# Nanobody mutations against a DUF3887 domain-containing protein

The target is a DUF3887 domain-containing protein from Aquimarina.

Target sequence: MKHTLILLFSTVLSMTITAQEADAYKKVTTSFTEHFNQQDAAAIFELYTPETQNDITKEGVAAFVKGCYSQFGKLTQTEFQNTSGKVHTYTATFEKASLSMELLLDDQDKIISIQFDQL

Starting nanobody, numbered sequentially: EVQLVESGGGLVQPGGSLRLSCAASGVIFFYSEMGWFRQAPGKGREFVATHPPLMSSGRTNYADSVKGRFTISRDNAGNSVYLQMNSLRAEDTAVYYCLFRKINRLRPEGNYDYWGQGTQVTVSS

The predicted pose of the binder on its target:
Amino acid sequence: MKHTLILLFSTVLSMTITAQEADAYKKVTTSFTEHFNQQDAAAIFELYTPETQNDITKEGVAAFVKGCYSQFGKLTQTEFQNTSGKVHTYTATFEKASLSMELLLDDQDKIISIQFDQL
Amino acid sequence: EVQLVESGGGLVQPGGSLRLSCAASGVIFFYSEMGWFRQAPGKGREFVATHPPLMSSGRTNYADSVKGRFTISRDNAGNSVYLQMNSLRAEDTAVYYCLFRKINRLRPEGNYDYWGQGTQVTVSS
């Protein structure tokens, strides 16, 4: 008579890395949303790093805000999707469209870059 | 998908003027260069002018052959680019192509160049 065969099953623990929104990014997206909806381009300009401020203009930020608001209306929601390194990706819902929004902050919680694109 | 619609080409006498227009549709773009290239019969496509992204502190650039005669401009929404061509010469005869250069500063693999169908400019006596 055969003795009981002990089968050792290796359980593979799948570690799901759950992306989480950093608190600083949530604060910045909230501020950006407020300033965008007020069409306060000066306030949006101040959210950028000093380094980025040297590469852009206040007039350019005003054109961005005016163009985006005119085309899409108010920004009604930013929904966190994921991270890749320090880059946070959101779905940005406007009155007339939904866009991808990629955000990168520096260590002082200033915007290095914010990039909108089609989903 | 970006779609580019060029207009404003035609026949003009030497010393005349034309204004080219290019409208981009189907895009949200705030980090894009727009510009103009041209191709004469039997030649390669050559650079004419570029306009930097609207937010950028960068400058417009021109080919040496058109400096002082051509002016590139871009509307405040940034979806249209214009080329004012003054003091036209026979050697300006070409098909003029609009360039829209999408720039993704966070993900370089998202960079892409879109070209218009071209508009004919003919400078002839």
């Amino acid at each position: 008579m055969k003795h009981t065969l002990i089968l050792l099953f290796s359980t593979v623990l799948s570690m799901t890395i759950t992306a989480q929104e950093a608190d600083a990014y949530k604060k910045v997206t909230t501020s950006f949303t407020e300033h965008f909806n007020q069409q306060d381009a000066a306030a949006i300009f101040e959210l950028y790093t000093p380094e980025t401020q040297n590469d852009i203009t206040k007039e350019g930020v005003a054109a961005f805000v005016k163009g985006c608001y005119s085309q899409f209306g108010k920004l009604t929601q930013t929904e966190f999707q994921n991270t890749s390194g320090k880059v946070h990706t959101y779905t940005a819902t406007f009155e007339k469209a939904s866009l991808s929004m990629e955000l990168l902050l520096d260590d002082q919680d200033k915007i290095i870059s914010i990039q909108f694109d089609q989903l | 998908e970006v779609q580019l619609v060029e207009s404003g080409g035609g026949l003009v006498q030497p010393g005349g003027s034309l204004r080219l227009s290019c409208a981009a549709s189907g895009v949200i773009f705030f980090y894009s260069e727009m510009g103009w290239f041209r191709q004469a019969p039997g030649k390669g496509r050559e650079f004419v002018a570029t306009h930097p992204p609207l937010m950028s502190s960068g400058r417009t650039n021109y080919a040496d052959s058109v400096k002082g005669r051509f002016t590139i401009s871009r509307d405040n929404a940034g979806n249209s680019v214009y080329l004012q061509m003054n003091s036209l010469r026979a050697e300006d005869t070409a098909v003029y192509y609009c360039l829209f250069r999408k720039i993704n500063r966070l993900r370089p693999e998202g960079n892409y160049d879109y070209w218009g169908q071209g508009t004919q400019v003919t400078v002839s006596s």

None of these nanobodies was made or assayed, so every structure and binding effect is a prediction.

## CDR3 on the strands, CDR2 on the helices

Round 1 introduced L54V, L106F and G110E, and predicted binding was stronger. Binder Leu106 had rested on target Glu102, Leu104, Ser113 and Gln115; the broader phenylalanine also reached Val87 and Leu103. Binder Val54 settled against target Ala63, whereas leucine had only grazed Gly60. Position 110 made no lasting contact either way. All three mutations were kept.

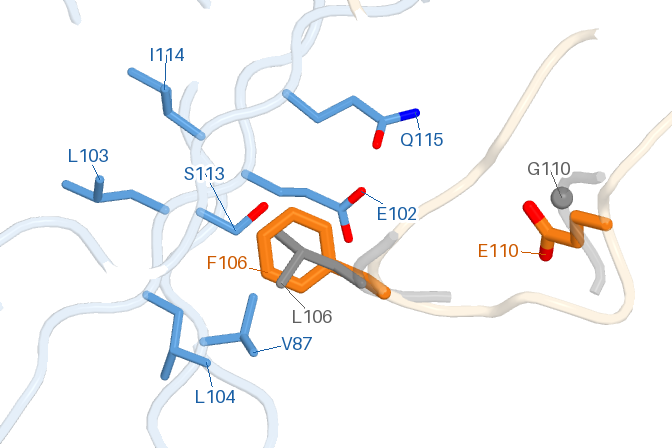
L106F and G110E, with target residues including Val87, Leu103 and Leu104; old side chains are gray, new ones orange and the target's blue. These views use one predicted model apiece and draw its polar contacts as dashes; the text goes by what most predictions agree on, which may be fewer bonds.

M55Y and R105K, in round 2, were predicted to diminish binding relative to the best design so far. Binder Met55 had nestled among target Tyr48, Ile56, Gly60, Val61 and Phe64, but tyrosine retained only Ile56 and the backbone hydrogen bond to Thr57. A rigid ring probably fitted less well than flexible methionine. Binder Lys105 preserved the backbone bond to target Gln115.

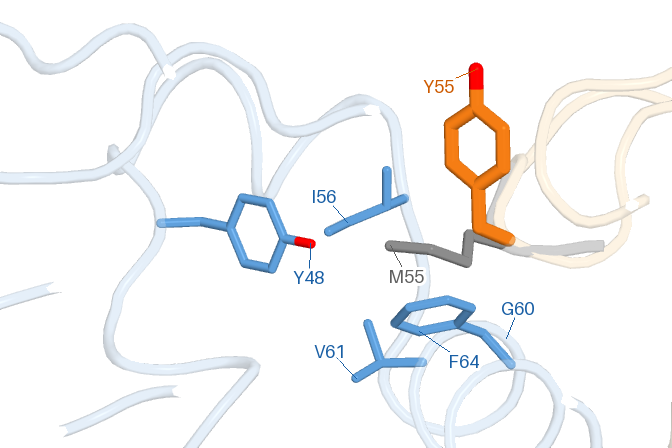
M55Y beside target Tyr48, Ile56, Gly60, Val61 and Phe64.

Round 3 combined G26A, F29I and S57Y, with weaker predicted binding. Binder Ser57 had hydrogen-bonded to the backbone of target Asn54 and Asp55, while tyrosine kept only the backbone-to-backbone bond with Asp55. Binder Ala26 lost glycine's bond to target Gln118, and position 29 stayed out of steady contact.

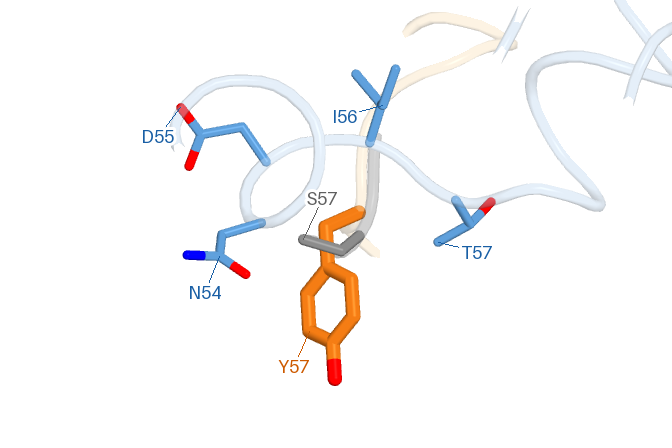
S57Y with target Asn54, Asp55, Ile56 and Thr57.

S57N and R107H were predicted to boost binding in round 4 and were carried forward. Binder Asn57, compact and polar like serine, kept the bond to target Asn54. At binder position 107, histidine replaced arginine's salt bridge to target Glu102 with a hydrogen bond and packing. Neither mutation was tried alone.

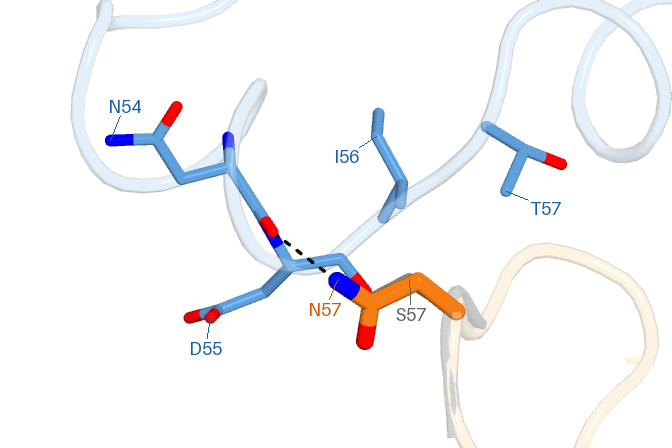
S57N with target Asn54, Asp55, Ile56 and Thr57.

In round 5, G58S alone made predicted binding stronger and joined the best design so far. Neither residue held a steady target contact, yet binder Ile28, Tyr31 and Asn76 gained contacts with target Gln118, Phe64 and Gln71, respectively. Serine may have acted indirectly by restricting CDR2's flexibility.

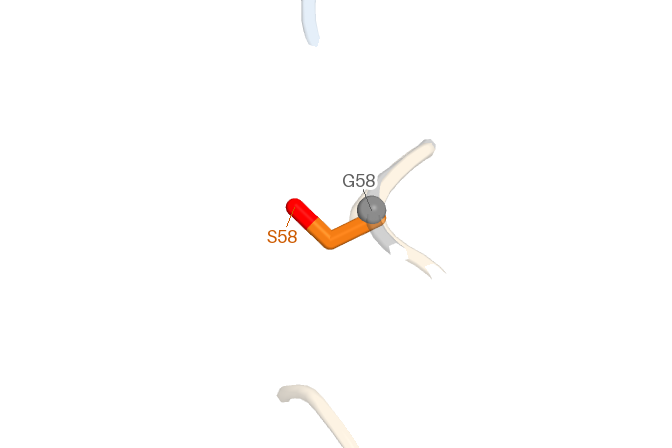
G58S, with no target residue near enough to draw.

Predicted binding was weaker with V54I and N104S in round 6. Binder Val54 had touched target Ala63 and Phe64, but the longer isoleucine kept only Ala63, suggesting limited room against this helix. Binder position 104 was marginal to the interface before and after.

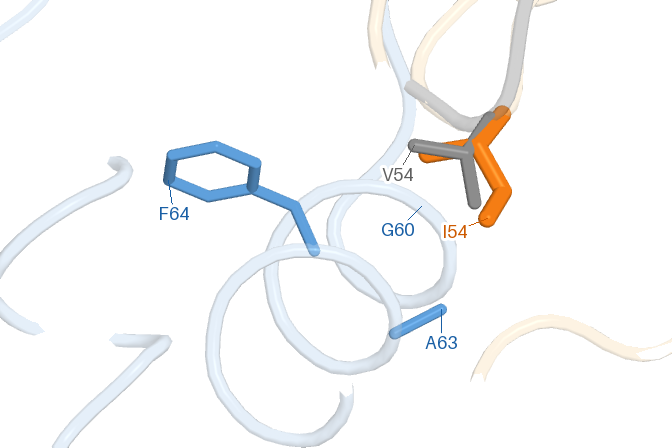
V54I against target Gly60, Ala63 and Phe64.

## The strand edge and the CDR2 loop

Round 7 tried V27S and I103H, which left predicted binding about the same and were not kept. Binder position 27 still only brushed target Gln118. Binder His103, like isoleucine, bonded to target Gln115 through its backbone, which may explain the tolerance.

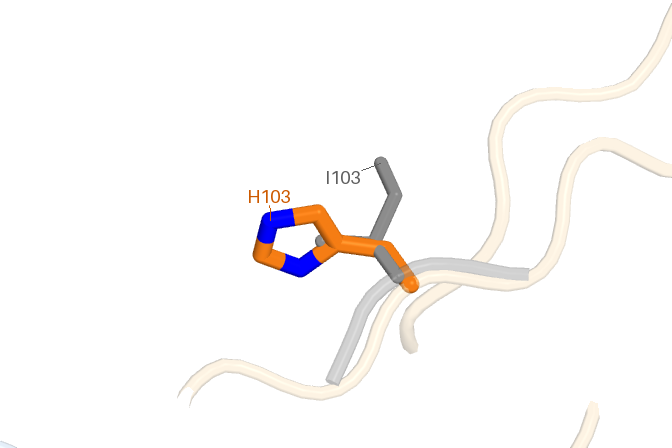
I103H, with no target residue near enough to draw.

M55V, N57Y and I103T, in round 8, were predicted to diminish binding sharply. Binder Val55, shorter than methionine, lost target Ile56, Val61 and the backbone bond to Thr57. Binder Tyr57 lay along target residues 54–57 without asparagine's hydrogen bonds. Since binder Thr103 still bonded to target Gln115, the CDR2 mutations were the likelier cause.

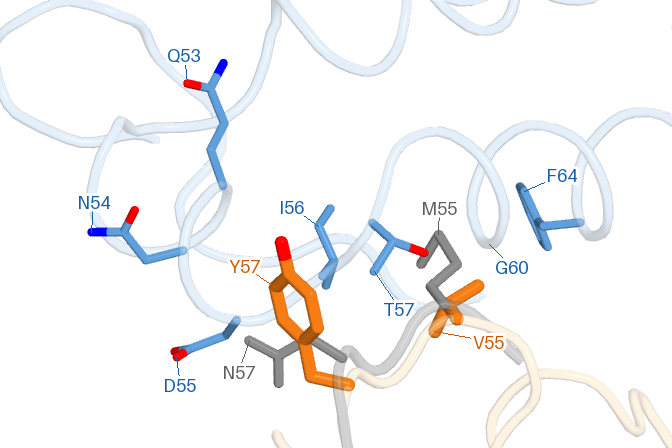
M55V and N57Y with target residues including Asn54, Asp55, Ile56 and Phe64.

Round 9 made the single reversion F106L, and predicted binding was weaker. Leucine gave up target Leu103, Ile114 and Gln115, and neighboring binder Arg105 lost its backbone bond to Gln115. This isolated phenylalanine's benefit, which plausibly came from a flat ring covering more of the strand surface.

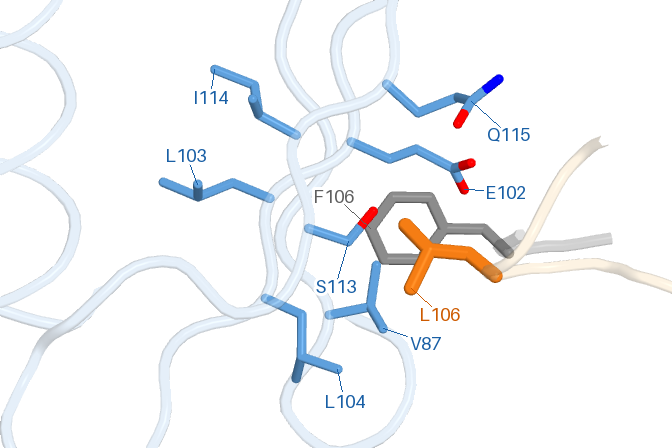
F106L over target residues including Leu103, Ile114 and Gln115.

## CDR1 and the target's C-terminal residues

Round 10 paired G26R with E110D and also gave weaker predicted binding. Binder Arg26 formed a backbone bond to target Gln118, which glycine had merely skimmed, and Asp110 avoided glutamate's like-charge approach to target Asp117. Both looked helpful, but binder Ile28 lost target Gln118, and binder Tyr31 and Val54 lost target Phe64, perhaps outweighing them.

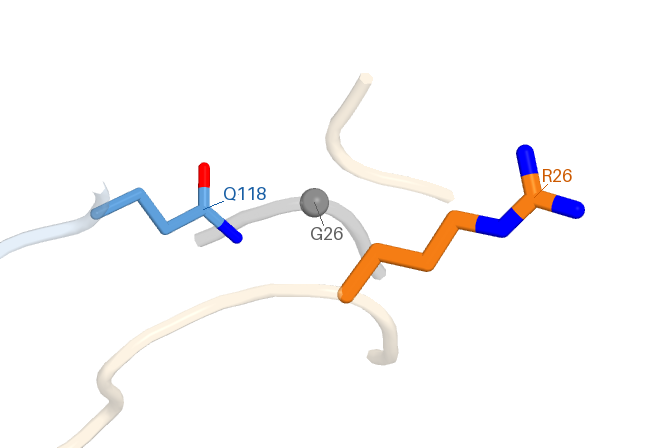
G26R next to target Gln118.

With Y31M, N57G and N104T in round 11, predicted binding was far weaker. Binder Tyr31 had contacted target Phe64, Gln115 and Phe116 and hydrogen-bonded to the Phe116 backbone; methionine lost Phe116 altogether. Binder Gly57, lacking a side chain, kept only the backbone bond to target Asp55. Binder Thr104 remained peripheral.

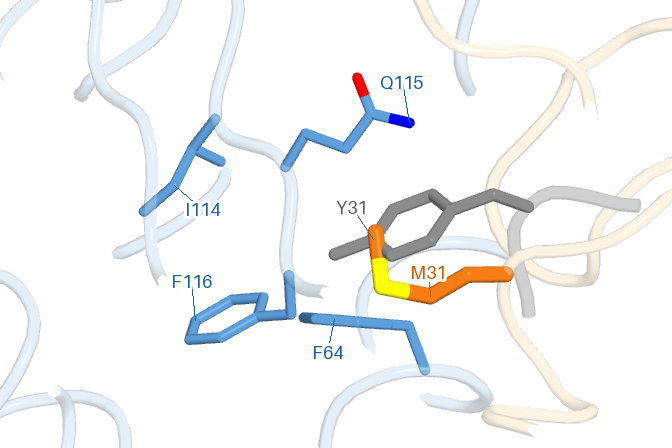
Y31M with target Phe64, Ile114, Gln115 and Phe116.

Y31F and E110D were predicted to diminish binding in round 12. Binder Phe31 still lay against target Gln115 and Phe116 but lost Phe64 and the hydrogen bond, suggesting that tyrosine's hydroxyl mattered. Binder Asp110, again without steady contact, could also have contributed.

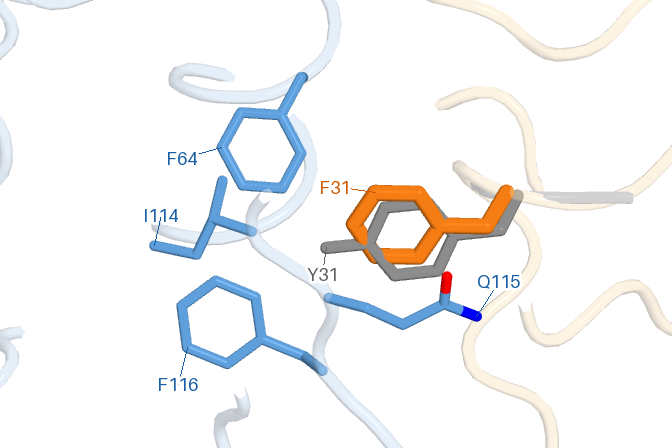
Y31F with target Phe64, Ile114, Gln115 and Phe116.

Round 13 brought Y31K and K102R, and much weaker predicted binding. Binder Lys31 kept target Phe64 and bonded to the Ile114 backbone, but left Gln115 and Phe116. Binder Arg102 formed a salt bridge with target Asp117, which lysine had scarcely reached. That ion pair apparently could not compensate for the missing aromatic ring.

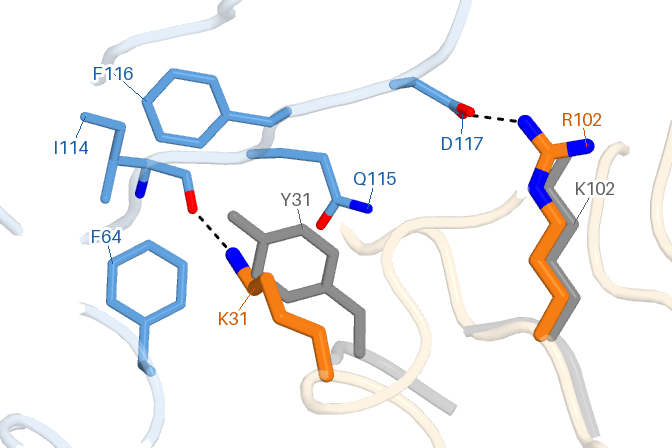
Y31K and K102R with target Phe64, Ile114, Gln115, Phe116 and Asp117.

Round 14 introduced I28S and V54T, which were predicted to boost binding and were retained. Binder Ile28 had covered target Leu99, Phe116, Asp117 and Gln118, whereas serine hardly reached Asp117. However, binder Val27 now met target Phe72, Leu99 and Phe116, so CDR1 seemed to have shifted its hydrophobic anchor, although Tyr31 lost target Phe64. Binder Thr54, similar in shape to valine, kept target Ala63 and Phe64.

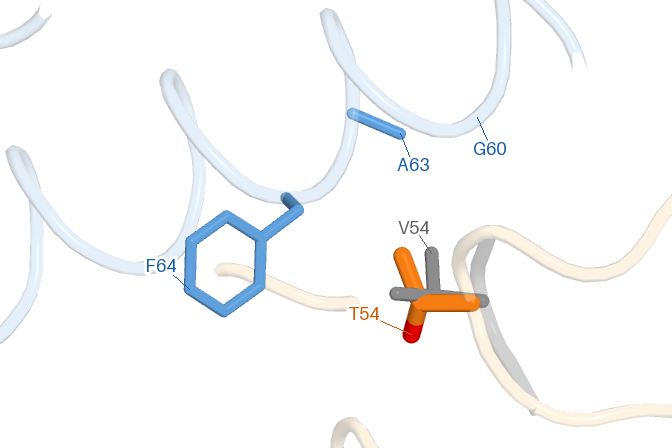
V54T against target Gly60, Ala63 and Phe64.

## The helical and strand faces

M55Y and H107S, in round 15, made predicted binding far weaker. The complex could not be modelled reliably, so no new contacts could explain the result. The mutations had removed binder Met55 from the target helices and binder His107 from target Glu102.

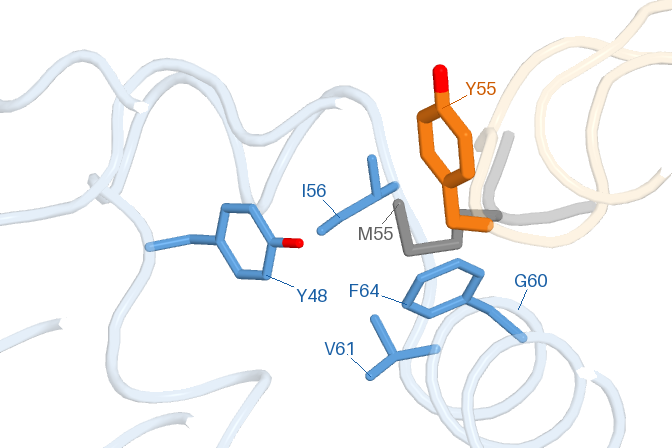
M55Y with target Tyr48, Ile56, Gly60, Val61 and Phe64.

Round 16 combined T54P and F106L, which were predicted to diminish binding greatly. Binder Pro54 lost target Ala63 and Phe64 and just grazed Gly60, possibly because proline constrained the loop. Binder Leu106 shed the same target contacts as in round 9, and binder His107 lost its packing against target Glu102.

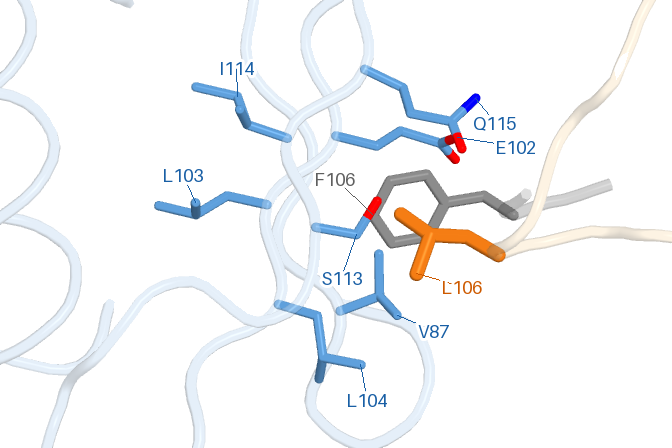
F106L over target residues including Val87, Leu103, Ile114 and Gln115.

Predicted binding was essentially unchanged by S56A and I103M in round 17, and neither was kept. Binder Ala56, like serine, only skirted target Asp55, Ile56 and Thr57. Binder Met103 maintained the backbone bond to target Gln115.

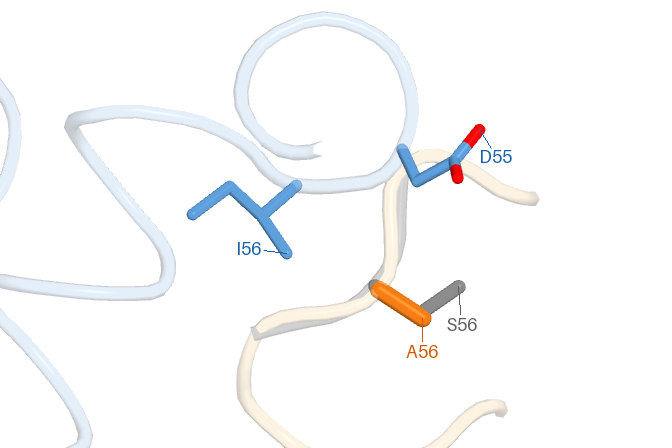
S56A near target Asp55 and Ile56.

## What this target wants from a binder

The best design overall came from round 14, carrying I28S, L54T, S57N, G58S, L106F, R107H and G110E. Its interface was confidently modelled, and its predicted binding was far stronger than the starting nanobody's.

Final sequence: EVQLVESGGGLVQPGGSLRLSCAASGVSFFYSEMGWFRQAPGKGREFVATHPPTMSNSRTNYADSVKGRFTISRDNAGNSVYLQMNSLRAEDTAVYYCLFRKINRFHPEENYDYWGQGTQVTVSS

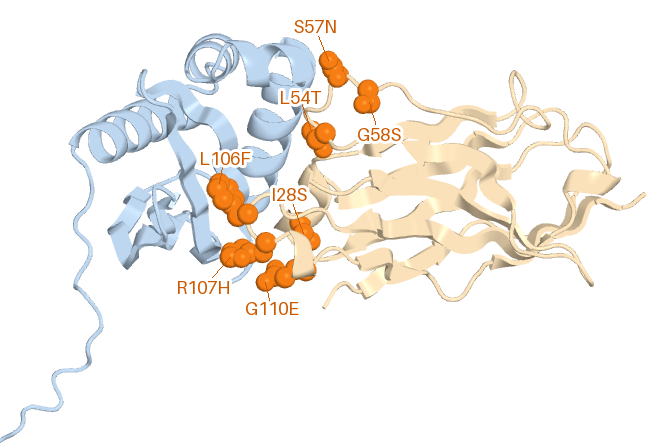
The final complex, with the target pale blue, the binder pale orange and side chains differing from the start as orange spheres.

On the target's strands, the predictions favored an aromatic ring at binder position 106, spanning target Val87, Leu103, Leu104 and Ile114. Beside it, binder His107 bonded to target Glu102, while binder positions 103 and 105 held target Gln115 through their backbones. Position 103 tolerated histidine and methionine.

At the helices and adjoining loop, the predictions favored binder Met55, valine or threonine at 54, and a compact hydrogen-bonding side chain at 57, supported by Ser58. In CDR1 they favored Tyr31 against target Gln115 and Phe116, and a hydrophobic residue on target Leu99 and Phe116, finally Val27. Binder Phe30, never varied, rested on target Phe64 and Cys68, and framework Asn76 and Asn79 bonded to target Gln71.

The predictions argued against leucine at binder position 106 and, though only in combinations, against replacing Tyr31 or Met55, isoleucine or proline at 54, and tyrosine or glycine at 57. They did not reward a salt bridge to target Asp117, or relief of the like-charge pairing there, when packing elsewhere was lost.